Computational substitutions in a nanobody against a bacterial fluoroacetyl-CoA-specific thioesterase-like protein

The target is the fluoroacetyl-CoA-specific thioesterase-like domain-containing protein from a Rhodobiaceae bacterium.

Target sequence: MTSAPDTLIRDVTIDADRVVTFMGPDLRVYGTPFMLADAEMACRDLLLAHLGEGVDSVGVGVQLQHSGAAIEGDTVRVHTRLKSFDGRKADFQVEVFRGDALIGSVGHQRAAVPLDMLRKRVASLVPGKA
Starting nanobody, numbered sequentially along the chain: DVQLQESGGGSVQAGGSLTLSCTASGLKGRPNTMGWYRQAPGKERELIATISRGGTLMYKDSVQGRFIITRDNTGDNTKSTVTLQMNRLKPEDTAVYYCNTRDELDNTHTWGQGTRVTVSS

Predicted structure:
């Protein structure tokens, strides 16, 4: 059992791969899908510190509110907190900041899974593989 | 197998600075995430800071801004050295600090022997 809530902090630079392009060149802002990806990776990486060898996790739920903008060249700060973990299911809260401004809030749930079991499950989805 | 060589640590008064170093060898071209955990007497081990082979950083919030982790990799991917600069140390930073590496492909961990840091008031 880990003591005290762990809050981990990661800086993310908004590169060209993290901005939306579908609204034209003057509205290339940090996209909601990329905020989700950054939050998920932070949660996975935090959880890895609590998992045994050969164990990883898969995402099972997301609740995201995208409340502010960032643009290419900005650095956003991703604050990730592990709210609970019972050895199988983990619940996270993520807050994303541009400077002092909250621009996103992400609740996220992950399930711990042994990698050998996951590889086997994935292999069973491939036609002709048993 | 991956082997870790730790150095640094010691005693310092509050407000002081210390530097920890850890070199991982035997990496055999496999990517790894390195960092430090700490364990104070009577407390559970906690993650302090990590840095991936690609340079992605993560810090515990209570050390962010005071601790700086950096990493130097050999070009042949067989060794990596991480350094933890610990500034404005507080008595609550007193702990044994363990270097850790996690193989990014199979999540295997290797742990250092631990380095004692004591911060007196």
């Amino acid at each position: 059992m880990t003591s005290a809530p762990d809050t981990l902090i990661r800086d993310v630079t908004i590169d060209a791969d993290r901005v939306v392009t579908f609204m034209g060149p003057d509205l290339r802002v940090y996209g909601t899908p990329f905020m989700l990806a950054d939050a998920e990776m932070a949660c996975r990486d935090l959880l890895l510190a609590h998992l045994g060898e050969g164990v990883d996790s898969v995402g099972v739920g997301v609740q995201l509110q995208h409340s502010g903008a960032a643009i290419e060249g900005d650095t956003v700060r991703v604050h990730t907190r592990l709210k609970s973990f019972d050895g199988r299911k983990a619940d996270f809260q993520v807050e994303v900041f541009r400077g002092d401004a909250l621009i996103g809030s992400v609740g996220h749930q992950r399930a711990a899974v042994p990698l050998d079991m996951l590889r086997k499950r994935v292999a069973s989805l491939v036609p002709g593989k048993a | 197998d991956v082997q870790l060589q730790e150095s640094g640590g010691g005693s310092v008064q509050a407000g002081g600075s210390l530097t920890l170093s850890c070199t991982a060898s035997g990496l055999k071209g496999r990517p790894n995430t390195m960092g430090w955990y700490r364990q104070a007497p009577g407390k559970e081990r906690e993650l302090i800071a990590t840095i991936s082979r690609g340079g992605t950083l993560m810090y515990k919030d209570s050390v962010q801004g005071r601790f700086i982790i950096t990493r130097d990799n050999t070009g042949d991917n067989t060794k990596s050295t991480v350094t933890l600069q610990m500034n404005r140390l507080k008595p609550e930073d007193t702990a044994v600090y363990y270097c850790n590496t996690r193989d990014e492909l199979d999540n295997t961990h290797t742990w250092g022997q631990g380095t004692r840091v004591t911060v007196s008031s």

Everything reported here, structures and binding outcomes alike, was computed; none of these proteins was made or tested in a laboratory.

The first candidate carried three substitutions in the nanobody: tyrosine 59 to tryptophan in CDR2, and aspartate 106 to glycine and asparagine 107 to phenylalanine in CDR3. It was predicted to bind far worse than the start, which remained the current lead. In the start, Tyr59 paired backbone to backbone with target Ile9, Asp106 lightly touched target Gly54 and Leu115, and the Asn107 side chain hydrogen-bonded to target Asp56 and the backbone of target Val55. The variant's placement on the target was uncertain. Phenylalanine cannot replace asparagine's hydrogen bonds, a likely contributor, but the three effects cannot be separated.

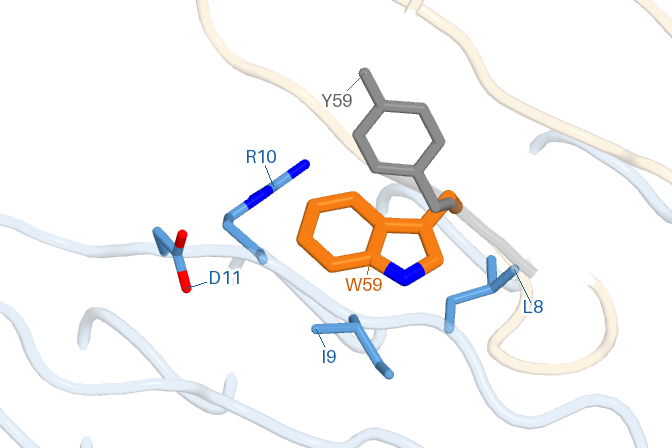
Close-up of tyrosine 59 to tryptophan, laid onto the earlier pose, with the old side chain gray, the new one orange and target residues Leu8, Ile9, Arg10 and Asp11 blue. Dashes in these pictures mark polar contacts in a single prediction; the text follows the consensus of the predictions, so the two can differ.

The next candidate combined tyrosine 59 to isoleucine with two CDR3 substitutions, arginine 102 to methionine and aspartate 106 to proline. Predicted affinity decreased greatly, and the current lead was kept. Arg102 had packed against target Leu48 while lying near the like-charged target Arg44. Methionine could still offer a greasy surface to Leu48 but carries no charge. No reliable arrangement emerged for the variant, so the damage cannot be assigned to any one of the three changes.

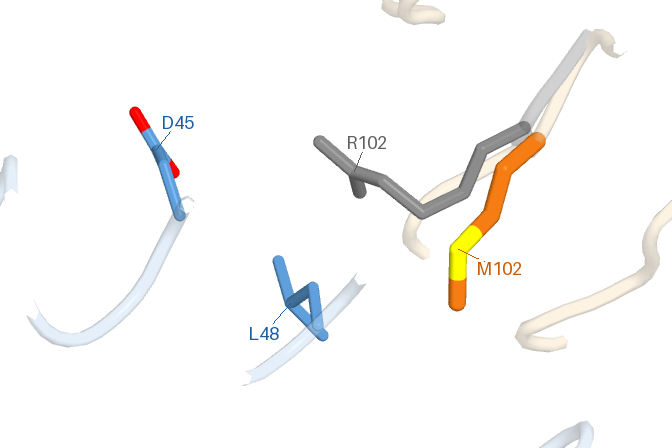
Close-up of arginine 102 to methionine, laid onto the earlier pose, with target residues Asp45 and Leu48.

A single substitution followed in CDR2: methionine 58 to isoleucine. It was predicted to be strongly deleterious and was not carried forward. Met58 had packed against target Leu8, Ala42 and Asp45, a mostly nonpolar patch spanning a strand and a helix. Isoleucine is also nonpolar, so the loss of a dependable pose suggests that shape matters here: its side chain branches next to the backbone, whereas methionine's is long and flexible.

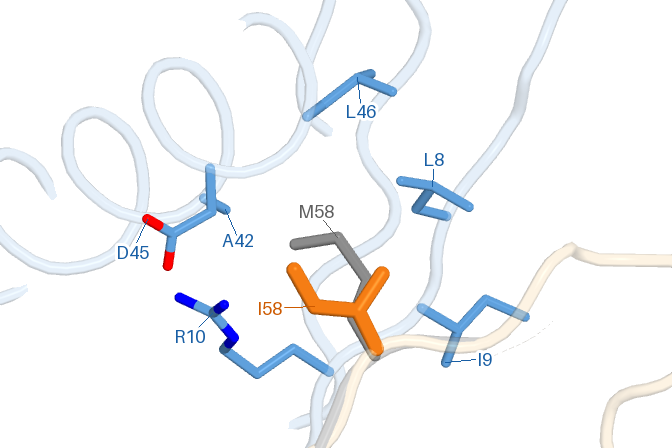
Close-up of methionine 58 to isoleucine, laid onto the earlier pose, with target residues Leu8, Ile9, Arg10, Ala42, Asp45 and Leu46.

Arginine 102 to glutamate was then modelled alone. This candidate was a far poorer predicted binder, and the current lead stood. Glutamate might have been expected to suit the neighboring target Arg44 better than arginine did, yet the binding arrangement became unreliable. Reversing the charge probably disrupted more than it relieved, although the contacts seen so far do not show why.

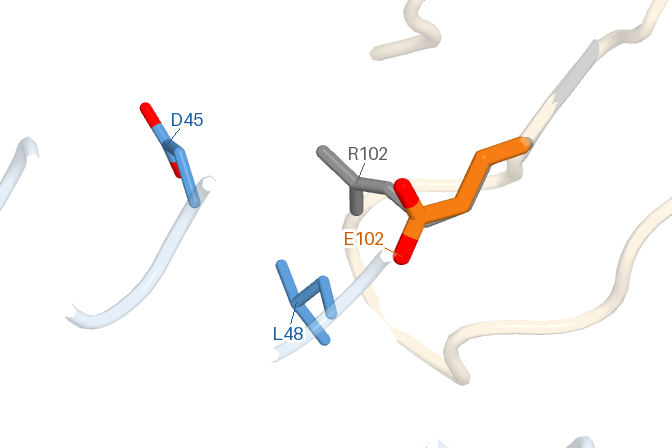
Close-up of arginine 102 to glutamate, laid onto the earlier pose, with target residues Asp45 and Leu48.

Three CDR2 substitutions came together in the next candidate: threonine 56 to isoleucine, leucine 57 to alanine and tyrosine 59 to alanine. The set was predicted to be severely harmful and was dropped. Thr56 had packed against target Arg10, and the backbone of Leu57 had hydrogen-bonded to that same residue. With no trustworthy pose for the variant, a plausible reading is that trimming two large side chains to alanine removed too much surface, but no single change can be blamed.

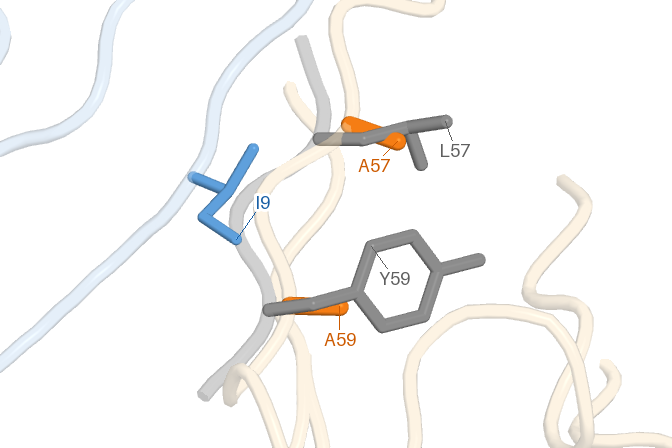
Close-up of tyrosine 59 to alanine and leucine 57 to alanine, with target residue Ile9.

Tyrosine 59 to arginine, on its own, was predicted to bind worse, though without the collapse seen in the earlier candidates. The current lead did not change. Arg59 kept the backbone pairing with target Ile9, so that bond cannot account for the result. Elsewhere, Asn107 lost its hydrogen bond to target Asp56. Exchanging an aromatic ring for a charged chain may also have been unfavorable.

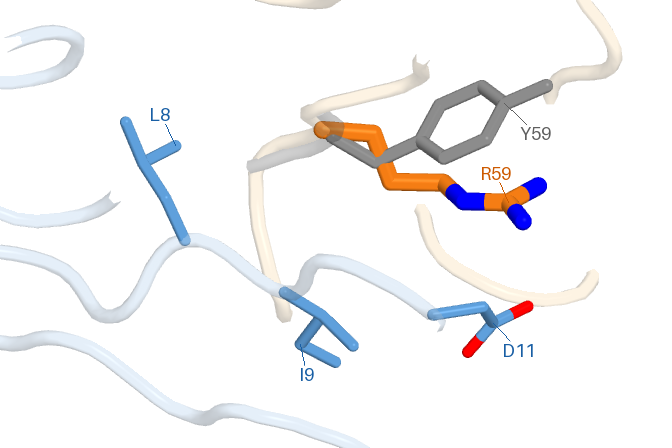
Close-up of tyrosine 59 to arginine, with target residues Leu8, Ile9 and Asp11.

Leucine 57 to arginine in CDR2 was the next single substitution. It was predicted to be beneficial, and the design carrying it became the current lead. The backbone hydrogen bond from position 57 to target Arg10 disappeared, and Arg57 itself made only slight contact with the target. The gains lay in CDR3: Asp106 paired backbone to backbone with target Gly54, and the Asn107 side chain reached the backbones of target Leu51 and Gly52 while giving up Asp56. How a change in CDR2 led to these shifts is not evident.

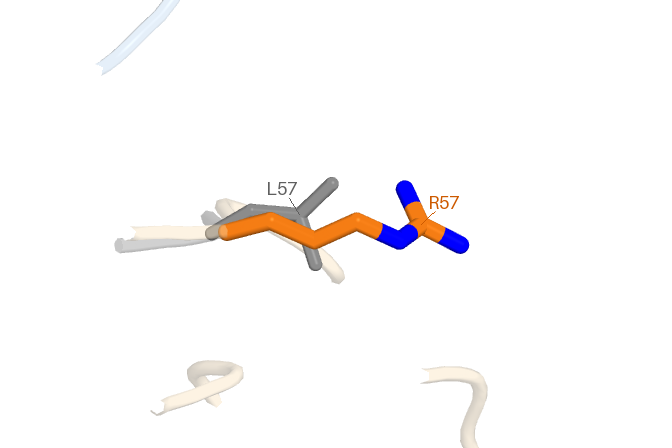
Close-up of leucine 57 to arginine, with no target residue near enough to be drawn.

On that new lead, asparagine 107 to tyrosine was paired with threonine 108 to arginine, both in CDR3. The pair was predicted to bind far worse and was not retained. Asn107 had been hydrogen-bonding to the backbones of target Leu51 and Gly52, while Thr108 only grazed target Glu53. Tyrosine's bulky ring probably could not stand in for the compact amide of asparagine. Arginine's charge should suit Glu53, but the unreliable pose leaves its own effect unknown.

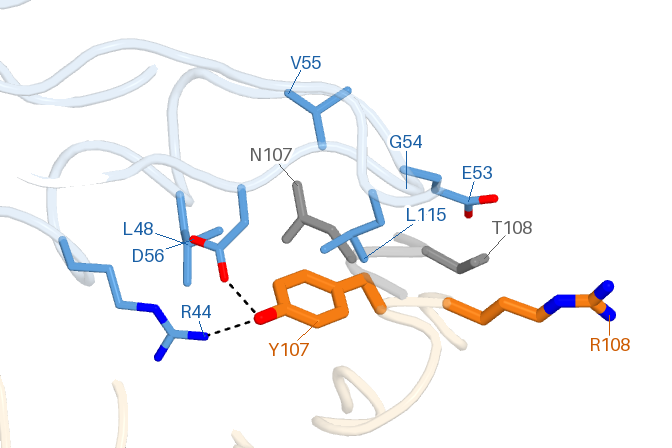
Close-up of asparagine 107 to tyrosine and threonine 108 to arginine, with target residues Arg44, Leu48, Glu53, Gly54, Val55, Asp56 and Leu115.

Another CDR3 pair joined arginine 102 to valine with aspartate 106 to tyrosine. Predicted affinity again decreased sharply, leaving the lead as it was. Valine is short and uncharged, so it probably could not replace the reach of Arg102 over target Leu48. The bulk of tyrosine at 106, where the backbone had paired with target Gly54, may also have contributed; the two effects were not isolated.

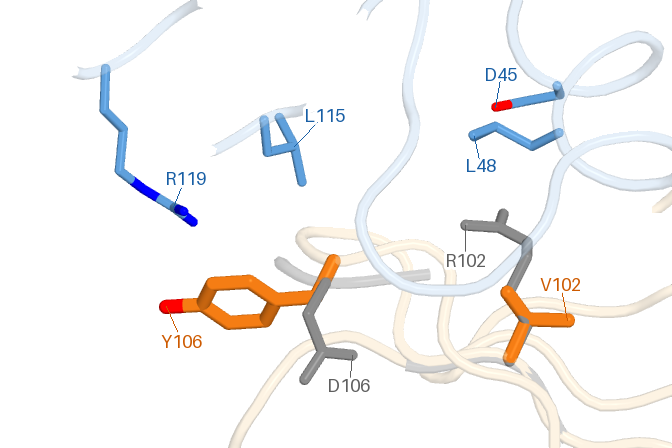
Close-up of aspartate 106 to tyrosine and arginine 102 to valine, laid onto the earlier pose, with target residues Asp45, Leu48, Leu115 and Arg119.

The following candidate changed three CDR3 positions: glutamate 104 to aspartate, leucine 105 to phenylalanine and threonine 108 to lysine. Together they were predicted to be helpful, and all three were carried forward. The backbone of Asp104 now hydrogen-bonded to target Arg44, and Lys108 packed against target Glu53, where opposite charges plausibly help. Phe105 touched target Leu115 and Arg119 as lightly as leucine had. Arg102 gained a salt bridge with target Asp45, while Lys60 lost one with target Asp6. Credit belongs to the set, not to any member.

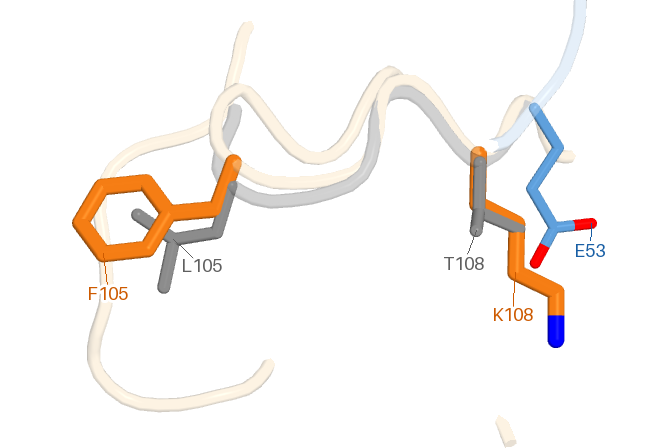
Close-up of leucine 105 to phenylalanine and threonine 108 to lysine, with target residue Glu53.

Two CDR2 substitutions came next, threonine 56 to serine and tyrosine 59 to methionine. The pair was predicted to be about neutral, so the lead was left unchanged. Ser56 exchanged packing against target Arg10 for a hydrogen bond to it, and Met59 preserved the backbone pairing with target Ile9. Either both changes were nearly harmless or a gain at one offset a loss at the other.

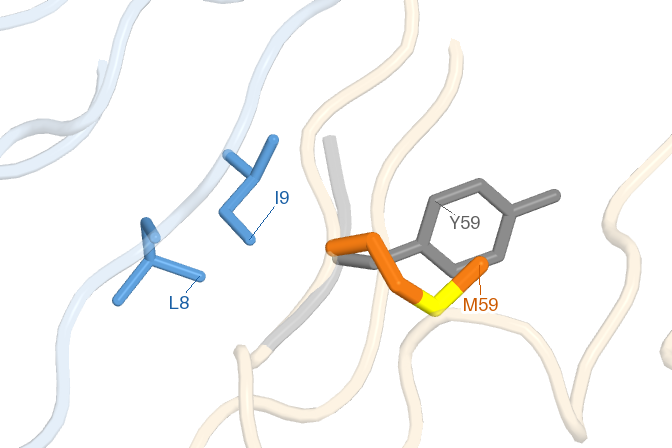
Close-up of tyrosine 59 to methionine, with target residues Leu8 and Ile9.

Threonine 56 to serine then appeared beside arginine 30 to serine, a CDR1 substitution. This candidate was predicted to bind better and became the current lead. Ser56 again hydrogen-bonded to target Arg10, whereas position 30 had no lasting contact with the target before or after. The new polar contact is a reasonable explanation, but neither substitution was isolated, so any contribution from position 30 remains open.

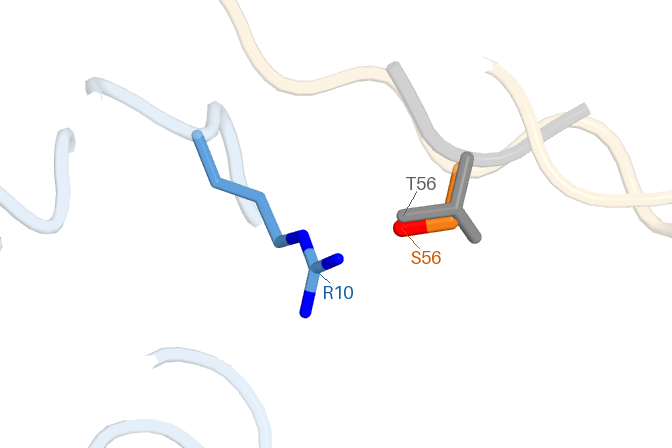
Close-up of threonine 56 to serine, with target residue Arg10.

Arginine 102 to phenylalanine was examined alone on this lead. It was predicted to be highly deleterious and was set aside. By now Arg102 formed a salt bridge with target Asp45 and packed against target Leu48, despite lying near target Arg44. Phenylalanine could supply nonpolar surface but not the positive charge, which is the likely reason a dependable pose was lost.

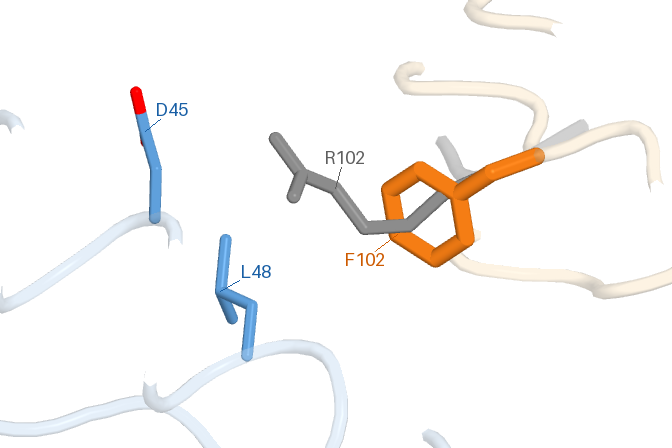
Close-up of arginine 102 to phenylalanine, with target residues Asp45 and Leu48.

A mixed candidate carried methionine 58 to leucine and tyrosine 59 to valine in CDR2, with histidine 109 to asparagine in CDR3. It was a poorer predicted binder, and the lead held. Leu58 still packed against target Leu8 and Arg10, trading Ala42 for Asp45 and Leu46, and Val59 kept the backbone bond to target Ile9. Asn109 lost the faint touches His109 had made on target Leu48 and Leu51. These contacts do not clearly explain the decline.

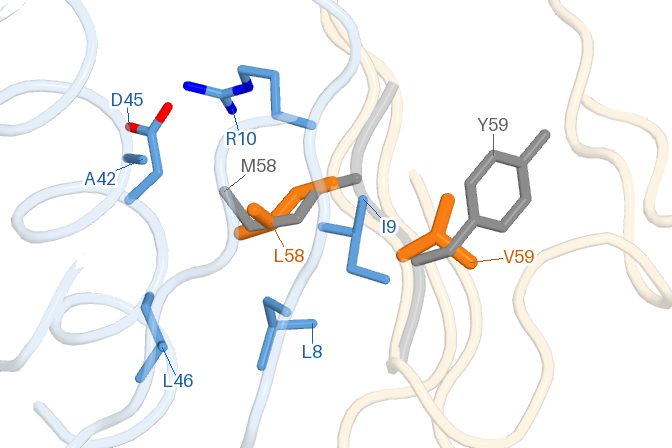
Close-up of methionine 58 to leucine and tyrosine 59 to valine, with target residues Leu8, Ile9, Arg10, Ala42, Asp45 and Leu46.

Asparagine 107 to serine tested that CDR3 position by itself. Predicted affinity fell drastically, and the substitution was rejected. The Asn107 side chain had hydrogen-bonded to the backbones of target Leu48, Leu51 and Gly52; Ser107 made only glancing contacts. The backbone bond between Asp106 and target Gly54 and the packing of Lys108 on target Glu53 were lost too. Serine is polar but shorter and has no amide, so it probably could not reach the same partners.

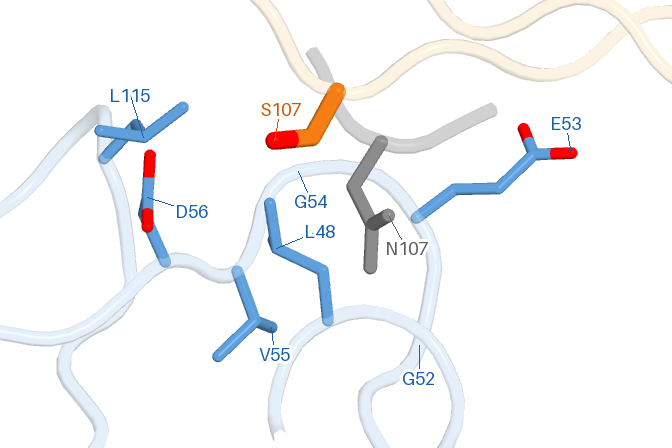
Close-up of asparagine 107 to serine, with target residues Leu48, Gly52, Glu53, Gly54, Val55, Asp56 and Leu115.

Serine 56 to threonine, a return to the starting residue, was joined with aspartate 106 to glutamate. The pair was predicted to be harmful, and the lead was retained. Thr56 went back to packing on target Arg10 without the hydrogen bond. Glu106 kept its backbone bond to target Gly54 and even gained a salt bridge with target Arg119. That gain evidently did not compensate for whatever was lost, and the contacts leave the balance between the two changes unresolved.

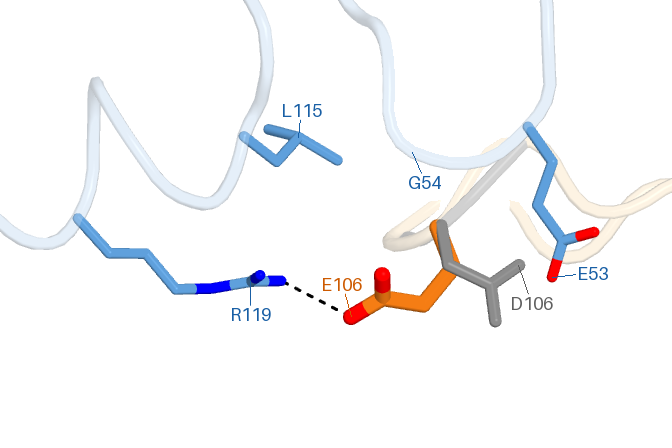
Close-up of aspartate 106 to glutamate, with target residues Glu53, Gly54, Leu115 and Arg119.

The best design overall was therefore the lead carrying arginine 30 to serine, threonine 56 to serine, leucine 57 to arginine, glutamate 104 to aspartate, leucine 105 to phenylalanine and threonine 108 to lysine. It was predicted to bind far better than the start.

Final nanobody: DVQLQESGGGSVQAGGSLTLSCTASGLKGSPNTMGWYRQAPGKERELIATISRGGSRMYKDSVQGRFIITRDNTGDNTKSTVTLQMNRLKPEDTAVYYCNTRDDFDNKHTWGQGTRVTVSS

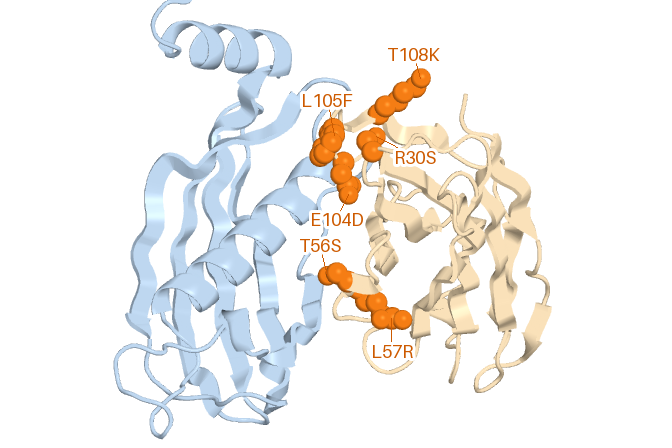
The whole final complex, with the target pale blue, the binder pale orange and the side chains that differ from the start shown as orange spheres.

For this target, the predictions favor a binder whose CDR3 supplies two demanding side chains. Position 102 favors arginine, which can pair with target Asp45 and cover Leu48; glutamate and phenylalanine each failed there alone, and methionine and valine failed in combinations. Position 107 favors asparagine, whose side chain reaches the target backbone around Leu48 to Gly52; serine failed alone, and the aromatic residues failed in company. Aspartate is the safest choice at 106, though its replacements were never tested alone. Lysine at 108 suits the acidic Glu53, but its benefit came only as part of a set.

In CDR2, position 58 favors the flexible, nonpolar methionine over isoleucine, with leucine unresolved. Tyrosine remains the sound choice at 59: arginine was worse alone, while methionine was tolerated alongside serine 56. Keeping the backbone bond to target Ile9 was not sufficient by itself. Serine at 56 is favored for its hydrogen bond to target Arg10, with its separate effect unproven, and arginine at 57 was helpful alone despite its sparse contacts. The framework adds Leu47 on target Leu8, Lys60 paired with Asp6, and Asp61 and Gln64 against Ile9; none of these was varied, so their importance is inferred only from the modelled contacts. Above all, the predictions advise against removing the charge at 102 or the amide at 107, and against judging a substitution by a single new contact.